Tuning an antibody against an AP2-like integrase domain

The target is an AP2-like DNA-binding integrase domain-containing protein from Actinomycetes: MKGSTFRRCACRNPETGKHYGQSCPKLSNKRHGVWNVRQELPADEDGNRRTFRRSGYASKTEAQADLDKVRALLAIPSDDDPEGRTRIGDLLASVAAKKEAIPDFEETKRRFRTGQSLTAHMTVSEWLDE

The starting binder is an antibody Fv, with residues numbered sequentially along each chain: VH: QVQLVQSGAEVRKPGASVTVSCKTSGYTSDDDNVVWVRQAPGQGLEWMGVIDLYDGKTYFAQKFKGRVTLTRDTSTSTVFMELSSLRSDDTAIYYCAREVDADKSKDQVYAMVFWGQGTLVTVSS VL: DIVMTQSPLSLPVTPGEAASISCRSSQSLVDSKGDSALDWYLQKPGQSPQLLIYLASNRYTGVPHRFSGSGSGTEFTLKISRVEAEDVGVYYCMQSDVGYTFGQGTKVEIK

Predicted starting complex, target first:
């Protein structure tokens, strides 16, 4: 599954009025635009393709750190576990849609291995036991 | 202790192509730009193109689009600039420069801190 | 394309005197972070260029404090408070907001 970091801007070509997109001449300047994360996700249970997308990173380092976290979570299920891959895909799709913090790797791995919900917030009891 | 070492001087006839290499030693960052700049005899500096070492994307001065190709070999820390369809007014010293984070106290401040020694390319009939 | 215009193009100076070089851009160089994408380089005789000033006013590490840059947007100035013999060479401003463009250069020499 492909994932990348990239810069994007909202600049418009003054002759056409359309966004430049990736052809913006200012993108040679590494300070121009904002960094984005894109990572292909496992398909949902109906087979629809999904992508984790997040924008607004001030630097490549910040974007890459989040991409690395997402890719670590995607690696929790084995290659032989399509249902597990779908569960992680569901988690990350929800995180992207709700603009939430990317879940902790060790906590997600623990919940995955014990069959707990990946999207439940930690209760006071769970927090105190850990 | 960072060094950019360029390949040696070249002589070409009009219509030919030339490739100049630029190898970096003593350096570890993987997200710099490598900028190519030339200087004709007695003239100022002229930007040709740039390659982003992180993703391989290239940007060129309009004057050189279609004639300049920039490539990289990350395993040897080397960038290559090829200029095709050479003309006599392409006679110049060709520099590579590494655009790096010049100020760690600020957010991603890039400038051409390290420069190669220059490569003289002479185009004559 | 952005046009960068330097003046003067030739600047003979007496050692110990101040020197001032102007650089004008055909369009604003203010980048998306609010800084001016304007650098200054010195090319000493027979040498490759070296960075002096980045983002209009910031001295690069090791550059003597007699060098100062100022300006924003379209108008920029490099000043040398007391020129020394080692300061001879050609000074270039360069914009890096849209591609890269050098000014024509200002040759500083001892008279």
């Amino acid at each position: 599954m492909k994932g990348s970091t990239f810069r994007r801007c909202a600049c418009r070509n003054p002759e056409t009025g359309k966004h430049y997109g990736q052809s913006c001449p200012k993108l040679s300047n590494k300070r121009h635009g904002v960094w984005n994360v894109r990572q292909e996700l496992p398909a949902d249970e109906d087979g629809n393709r999904r992508t984790f997308r997040r924008s607004g990173y001030a630097s490549k380092t910040e974007a890459q750190a989040d991409l690395d976290k997402v890719r670590a979570l995607l690696a929790i299920p084995s290659d032989d576990d399509p249902e597990g891959r779908t569960r992680i895909g569901d988690l990350l799709a929800s995180v992207a849609a709700k603009k939430e913090a990317i879940p902790d790797f060790e906590e997600t791995k623990r919940r995955f291995r014990t069959g707990q919900s990946l999207t439940a917030h930690m209760t006071v009891s769970e927090w105190l036991d850990e | 202790q960072v060094q950019l070492v360029q390949s040696g001087a070249e002589v070409r006839k009009p219509g030919a192509s030339v490739t100049v290499s630029c190898k970096t030693s003593g350096y570890t960052s993987d997200d710099d730009n490598v900028v190519w700049v030339r200087q004709a005899p007695g003239q100022g500096l002229e930007w040709m193109g740039v390659i982003d070492l992180y993703d391989g994307k290239t940007y060129f001065a309009q004057k050189f689009k279609g004639r300049v190709t920039l490539t990289r070999d990350t395993s040897t820390s080397t960038v290559f600039m090829e200029l095709s369809s050479l003309r006599s007014d392409d006679t110049a010293i060709y520099y590579c420069a590494r655009e790096v984070d010049a100020d760690k106290s600020k957010d991603q401040v890039y400038a051409m801190v390290f420069w190669g020694q220059g490569t003289l390319v002479t185009v004559s009939s | 394309d952005i046009v960068m215009t330097q003046s003067p193009l030739s600047l003979p100076v007496t050692p110990g005197e101040a020197a001032s070089i102007s650089c004008r851009s055909s369009q604003s160089l203010v980048d998306s972070k609010g800084d001016s994408a304007l650098d200054w380089y010195l090319q000493k005789p027979g040498q490759s260029p070296q960075l002096l000033i980045y983002l209009a006013s910031n001295r690069y590490t090791g550059v003597p404090h007699r060098f100062s840059g100022s300006g924003s947007g379209t108008e920029f100035t490099l000043k040398i408070s007391r020129v020394e013999a080692e300061d001879v060479g050609v000074y270039y401003c360069m914009q890096s907001d849209v591609g890269y463009t050098f000014g024509q250069g200002t040759k500083v020499e001892i008279k």

The site centers on the target's loop from Asn29 to Gly33, flanked by a short helix from Pro25 to Ser28 and a strand carrying Val34 and Trp35. Thr5, Arg7, Gln22 and Lys60 lie around it, and Lys26, Lys30 and Arg31 add to a strongly positive surface. All structures and binding outcomes here are computed, not measured.

True or false: heavy-chain Asp52Thr/light-chain Asp97Glu strengthens binding? False; predicted binding is essentially unchanged. Glu97 keeps the aspartate's salt bridge to the target's Lys26 and hydrogen bond to Asn29. Thr52 gives up a salt bridge to the target's Lys30, and heavy-chain Asp30 loses one to Lys60. The contacts don't explain why these losses cost so little. The starting design stays.

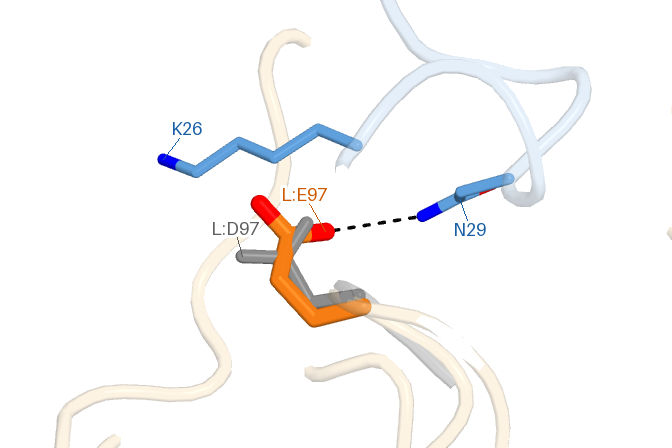
Light-chain Asp97Glu beside the target's Lys26 and Asn29, with the old side chain gray, the new one orange and target residues blue. These views use one predicted model apiece and draw its polar contacts as dashes; the text goes by what most predictions agree on, which may be fewer bonds.

Does heavy-chain Gln108Glu/light-chain Asp35Tyr hurt or help? Neither, by prediction. Glu108 keeps a backbone hydrogen bond to the target's Arg31 but leaves Ser59, while Tyr35 rests against Arg31 where the aspartate formed a salt bridge. Neighboring contacts come and go, perhaps balancing out, and the pair is set aside.

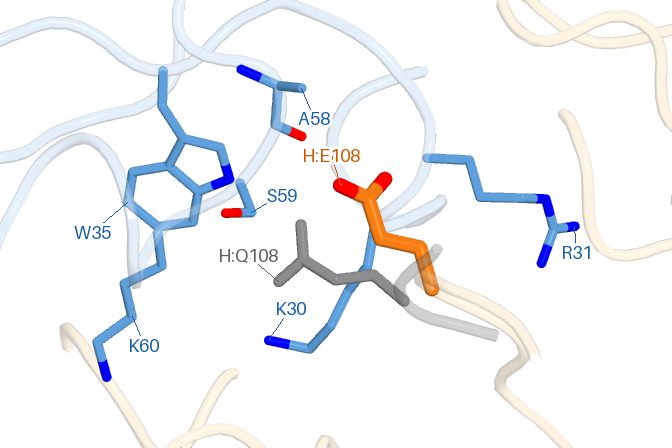
Heavy-chain Gln108Glu near the target's Arg31 and Ser59.

Is heavy-chain Asp31Tyr/light-chain Gly99Ser a stronger or weaker binder than the best design so far? Weaker, the model predicts. Originally, Asp31 and Gly99 make backbone hydrogen bonds to the target's Lys30 and Ser28, respectively. The variant cannot be placed reliably, so its contacts are unknown. Both replacements are larger and might crowd the interface, but neither can be blamed alone. Both are dropped.

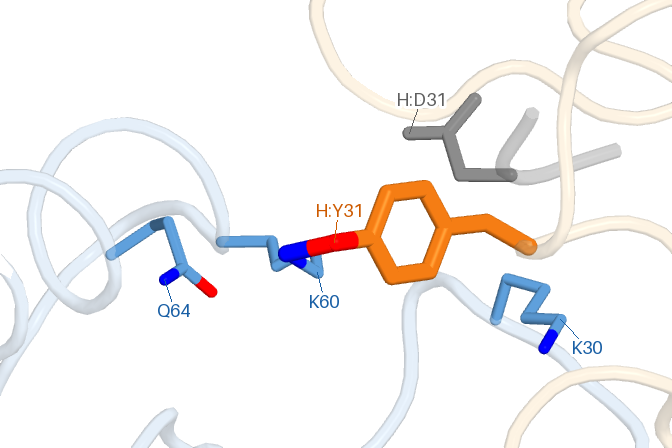
Heavy-chain Asp31Tyr with the target's Lys30, Lys60 and Gln64.

Would heavy-chain Asp31Asn strengthen the grip? No, predicted binding stays roughly where it was. The similarly sized, uncharged asparagine preserves the backbone hydrogen bond to the target's Lys30 but no longer leans on Lys60. The starting design remains the reference.

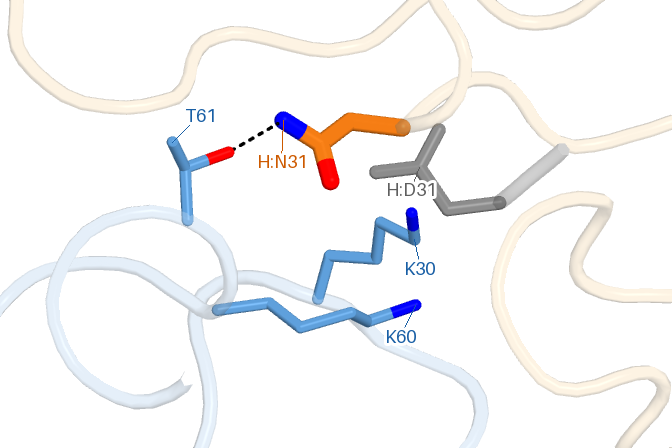
Heavy-chain Asp31Asn near the target's Lys30 and Lys60.

Is heavy-chain Tyr54Phe worse at binding? No, it is computed to be equivalent. Removing the hydroxyl ends hydrogen bonds to the target's Thr5 and Gln64, while the ring sits against Thr5 and Lys60. Those bonds seem to add little over packing alone. The mutation is not kept.

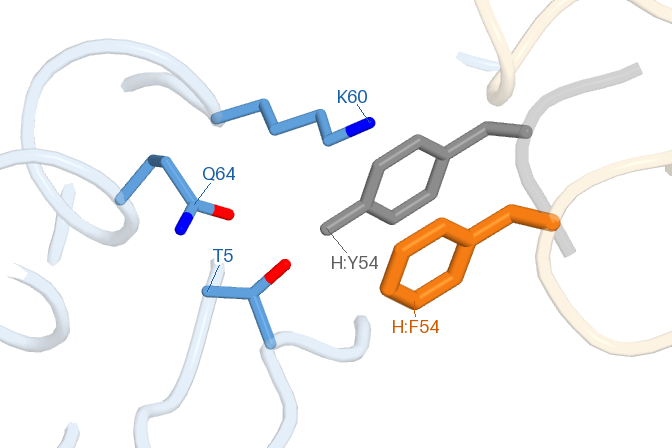
Heavy-chain Tyr54Phe among the target's Thr5, Lys60 and Gln64.

Does heavy-chain Lys57Arg compromise binding? No, it is predicted to match the best design so far. Arginine retains the hydrogen bond to the target's Gln22 and adds some packing there, while light-chain Ser96 loses its backbone bond to Asn29. Lysine stays.

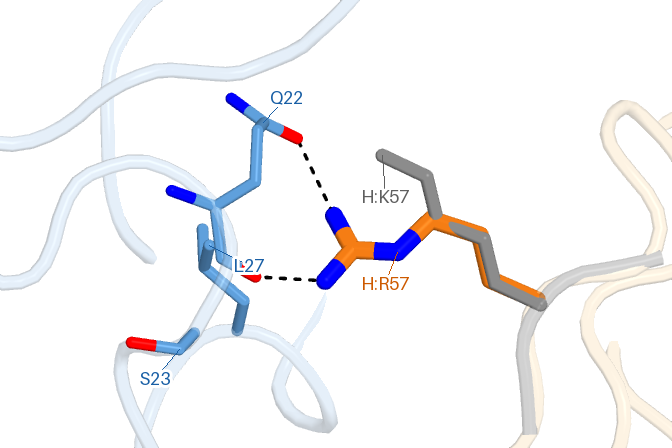
Heavy-chain Lys57Arg beside the target's Gln22.

True or false: heavy-chain Lys57Ser improves binding? False; the prediction hardly moves. Serine is apparently too short to hold the target's Gln22, and heavy-chain Tyr54 also lets go of Gln64. With lysine, arginine and serine performing alike, position 57 probably contributes little, and it is left alone.

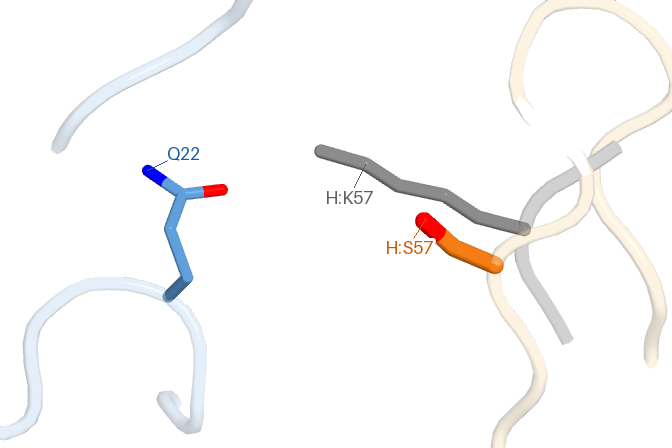
Heavy-chain Lys57Ser and the target's Gln22.

Does heavy-chain Tyr59Thr help or hurt? Neither, in the model. Tyrosine lies against the target's Leu27 and Ser28, whereas the smaller threonine makes no lasting contact. A few interactions with the central loop vanish too, so the contacts leave the tie unexplained. Tyrosine stays.

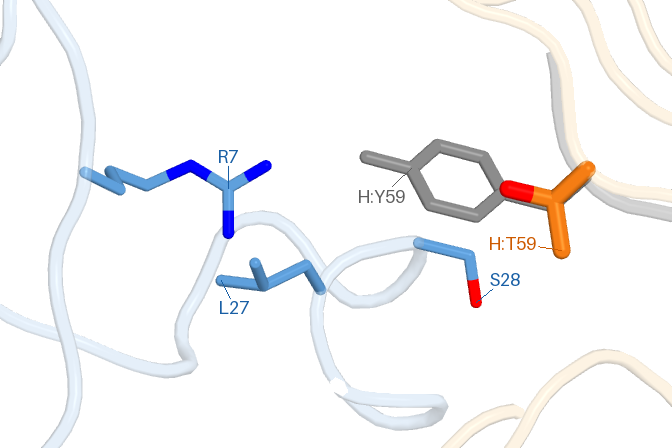
Heavy-chain Tyr59Thr near the target's Arg7, Leu27 and Ser28.

Is heavy-chain Tyr54His a stronger or weaker binder? Stronger, by prediction. Histidine gives up tyrosine's hydrogen bonds to the target's Thr5 and Gln64, but forms one to Lys60 while still packing against it. An uncharged histidine ring can accept a hydrogen bond from lysine, which phenylalanine cannot match, and this may explain why only histidine gains. It becomes the best design so far.

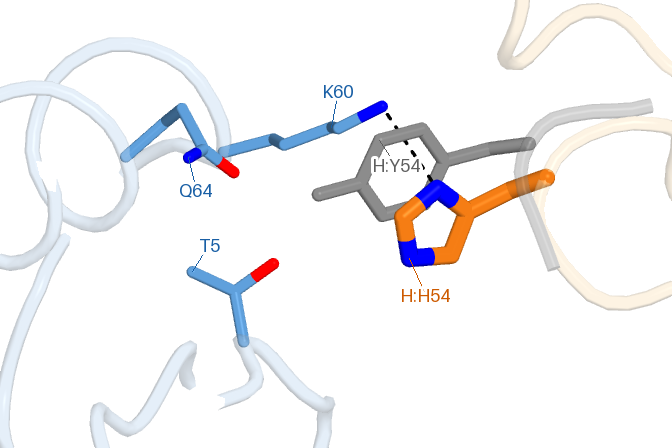
Heavy-chain Tyr54His with the target's Thr5, Lys60 and Gln64.

Would heavy-chain Asp31Asn tighten the grip with His54 in place? Yes, it is predicted to strengthen binding. In this background, Asp31 has a salt bridge to the target's Lys60. Asparagine surrenders that but keeps the packing on Lys60 and the backbone bond to Lys30, adding another hydrogen bond to Lys30 and contact with Trp35. Light-chain Ser32 loses its bond to the target's Arg31. The same mutation was neutral beside Tyr54, so His54 plausibly lets the amide settle differently. Asn31 is carried forward.

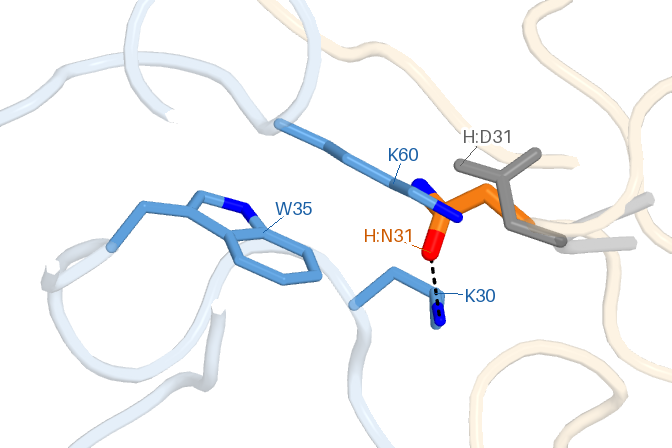
Heavy-chain Asp31Asn among the target's Lys30, Trp35 and Lys60.

Is light-chain Lys33Ser worse at binding than the best design so far? Yes, the prediction is far worse. Lysine packs against the target's Arg31 despite their like charges, and serine substitutes a hydrogen bond. Light-chain Leu55 also comes off Arg31, and heavy-chain Lys57 off Gln22. Lysine's long hydrocarbon stem may support the arginine enough to outweigh the repulsion, so it stays.

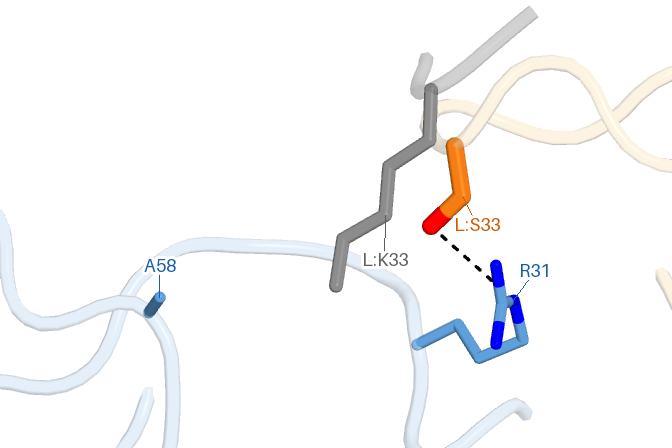
Light-chain Lys33Ser with the target's Arg31 and Ala58.

Does heavy-chain Tyr59Ile compromise binding? No, computed binding is on par. Isoleucine covers the target's Leu27 and Ser28 as tyrosine does, amid small gains and losses elsewhere. Together with the threonine result, this suggests a tolerant position. The mutation is not adopted.

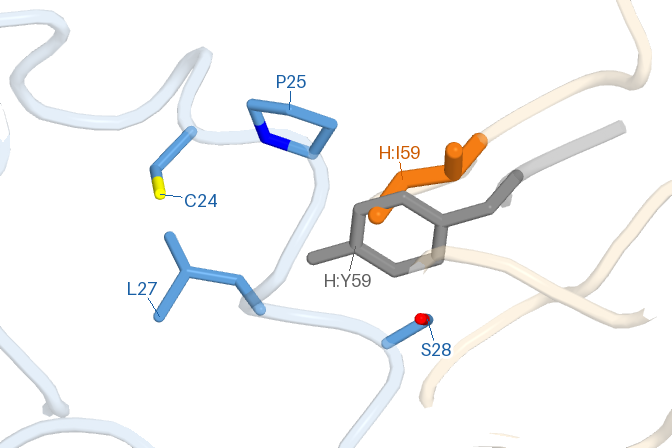
Heavy-chain Tyr59Ile beside the target's Leu27 and Ser28.

True or false: light-chain Ser32Tyr strengthens binding? True, predicted binding improves. Serine only grazes the target's Arg31, whereas tyrosine's broad ring lies across His32, Gly33 and Val34. Light-chain Lys33 also no longer holds its charge close to Arg31. The added packing is the likely benefit, perhaps helped by reduced repulsion, and Tyr32 is kept.

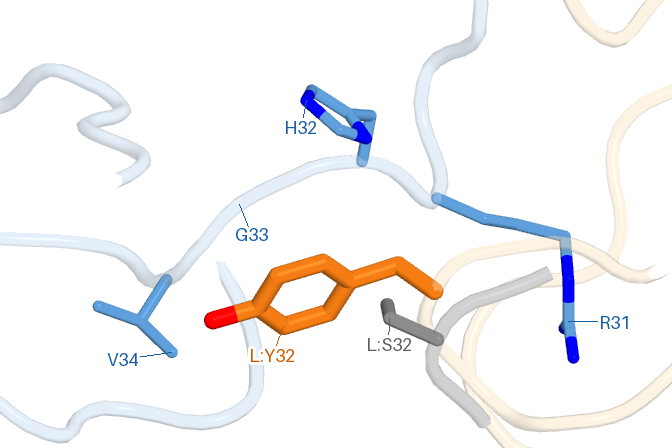
Light-chain Ser32Tyr along the target's Arg31, His32, Gly33 and Val34.

Does heavy-chain Asp107Pro/light-chain Asp97Val hurt or help? It helps, the model predicts. Pro107 keeps the backbone hydrogen bond to the target's Arg31 and may stiffen its own loop. Val97 only brushes the target's Lys26 and Asn29, abandoning a salt bridge and a hydrogen bond. Light-chain Ser96 regains its backbone bond to Asn29, while Leu55 leaves Arg31. The contacts don't clearly explain the gain, and neither mutation can be credited alone. Both are kept.

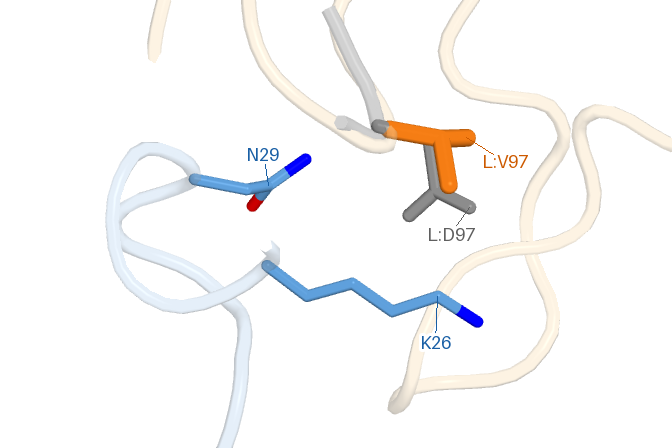
Light-chain Asp97Val near the target's Lys26 and Asn29.

The best design overall combines heavy-chain Asp31Asn/Tyr54His/Asp107Pro with light-chain Ser32Tyr/Asp97Val. It has a confidently modelled interface and is predicted to bind far better than the start.

Its sequence is: VH: QVQLVQSGAEVRKPGASVTVSCKTSGYTSDNDNVVWVRQAPGQGLEWMGVIDLHDGKTYFAQKFKGRVTLTRDTSTSTVFMELSSLRSDDTAIYYCAREVDADKSKPQVYAMVFWGQGTLVTVSS VL: DIVMTQSPLSLPVTPGEAASISCRSSQSLVDYKGDSALDWYLQKPGQSPQLLIYLASNRYTGVPHRFSGSGSGTEFTLKISRVEAEDVGVYYCMQSVVGYTFGQGTKVEIK

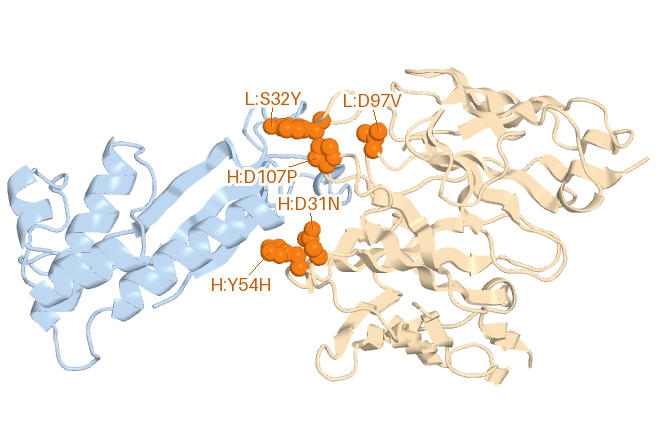
The final complex, with the target pale blue, the binder pale orange and the changed side chains as orange spheres.

So what does this target want? The predictions favor a close fit around its Lys30, Arg31 and Lys60. On the heavy chain, that means a small hydrogen-bonding ring at 54, histidine, paired with an amide at 31. On the light chain, it means an aromatic at 32 to cover the target's His32 to Val34, and the long lysine at 33 against Arg31. Heavy-chain Pro107 and light-chain Val97 are favored as a pair.

Heavy-chain Asp30 and Asp52 and light-chain Asp31 and Asp35 supply the final salt bridges, yet negative charge is not automatically rewarded: three aspartates disappear on the way to the best design. Heavy-chain positions 57 and 59 appear flexible. The predictions argue against shortening light-chain Lys33 to serine, and against combining tyrosine at heavy-chain 31 with serine at light-chain 99.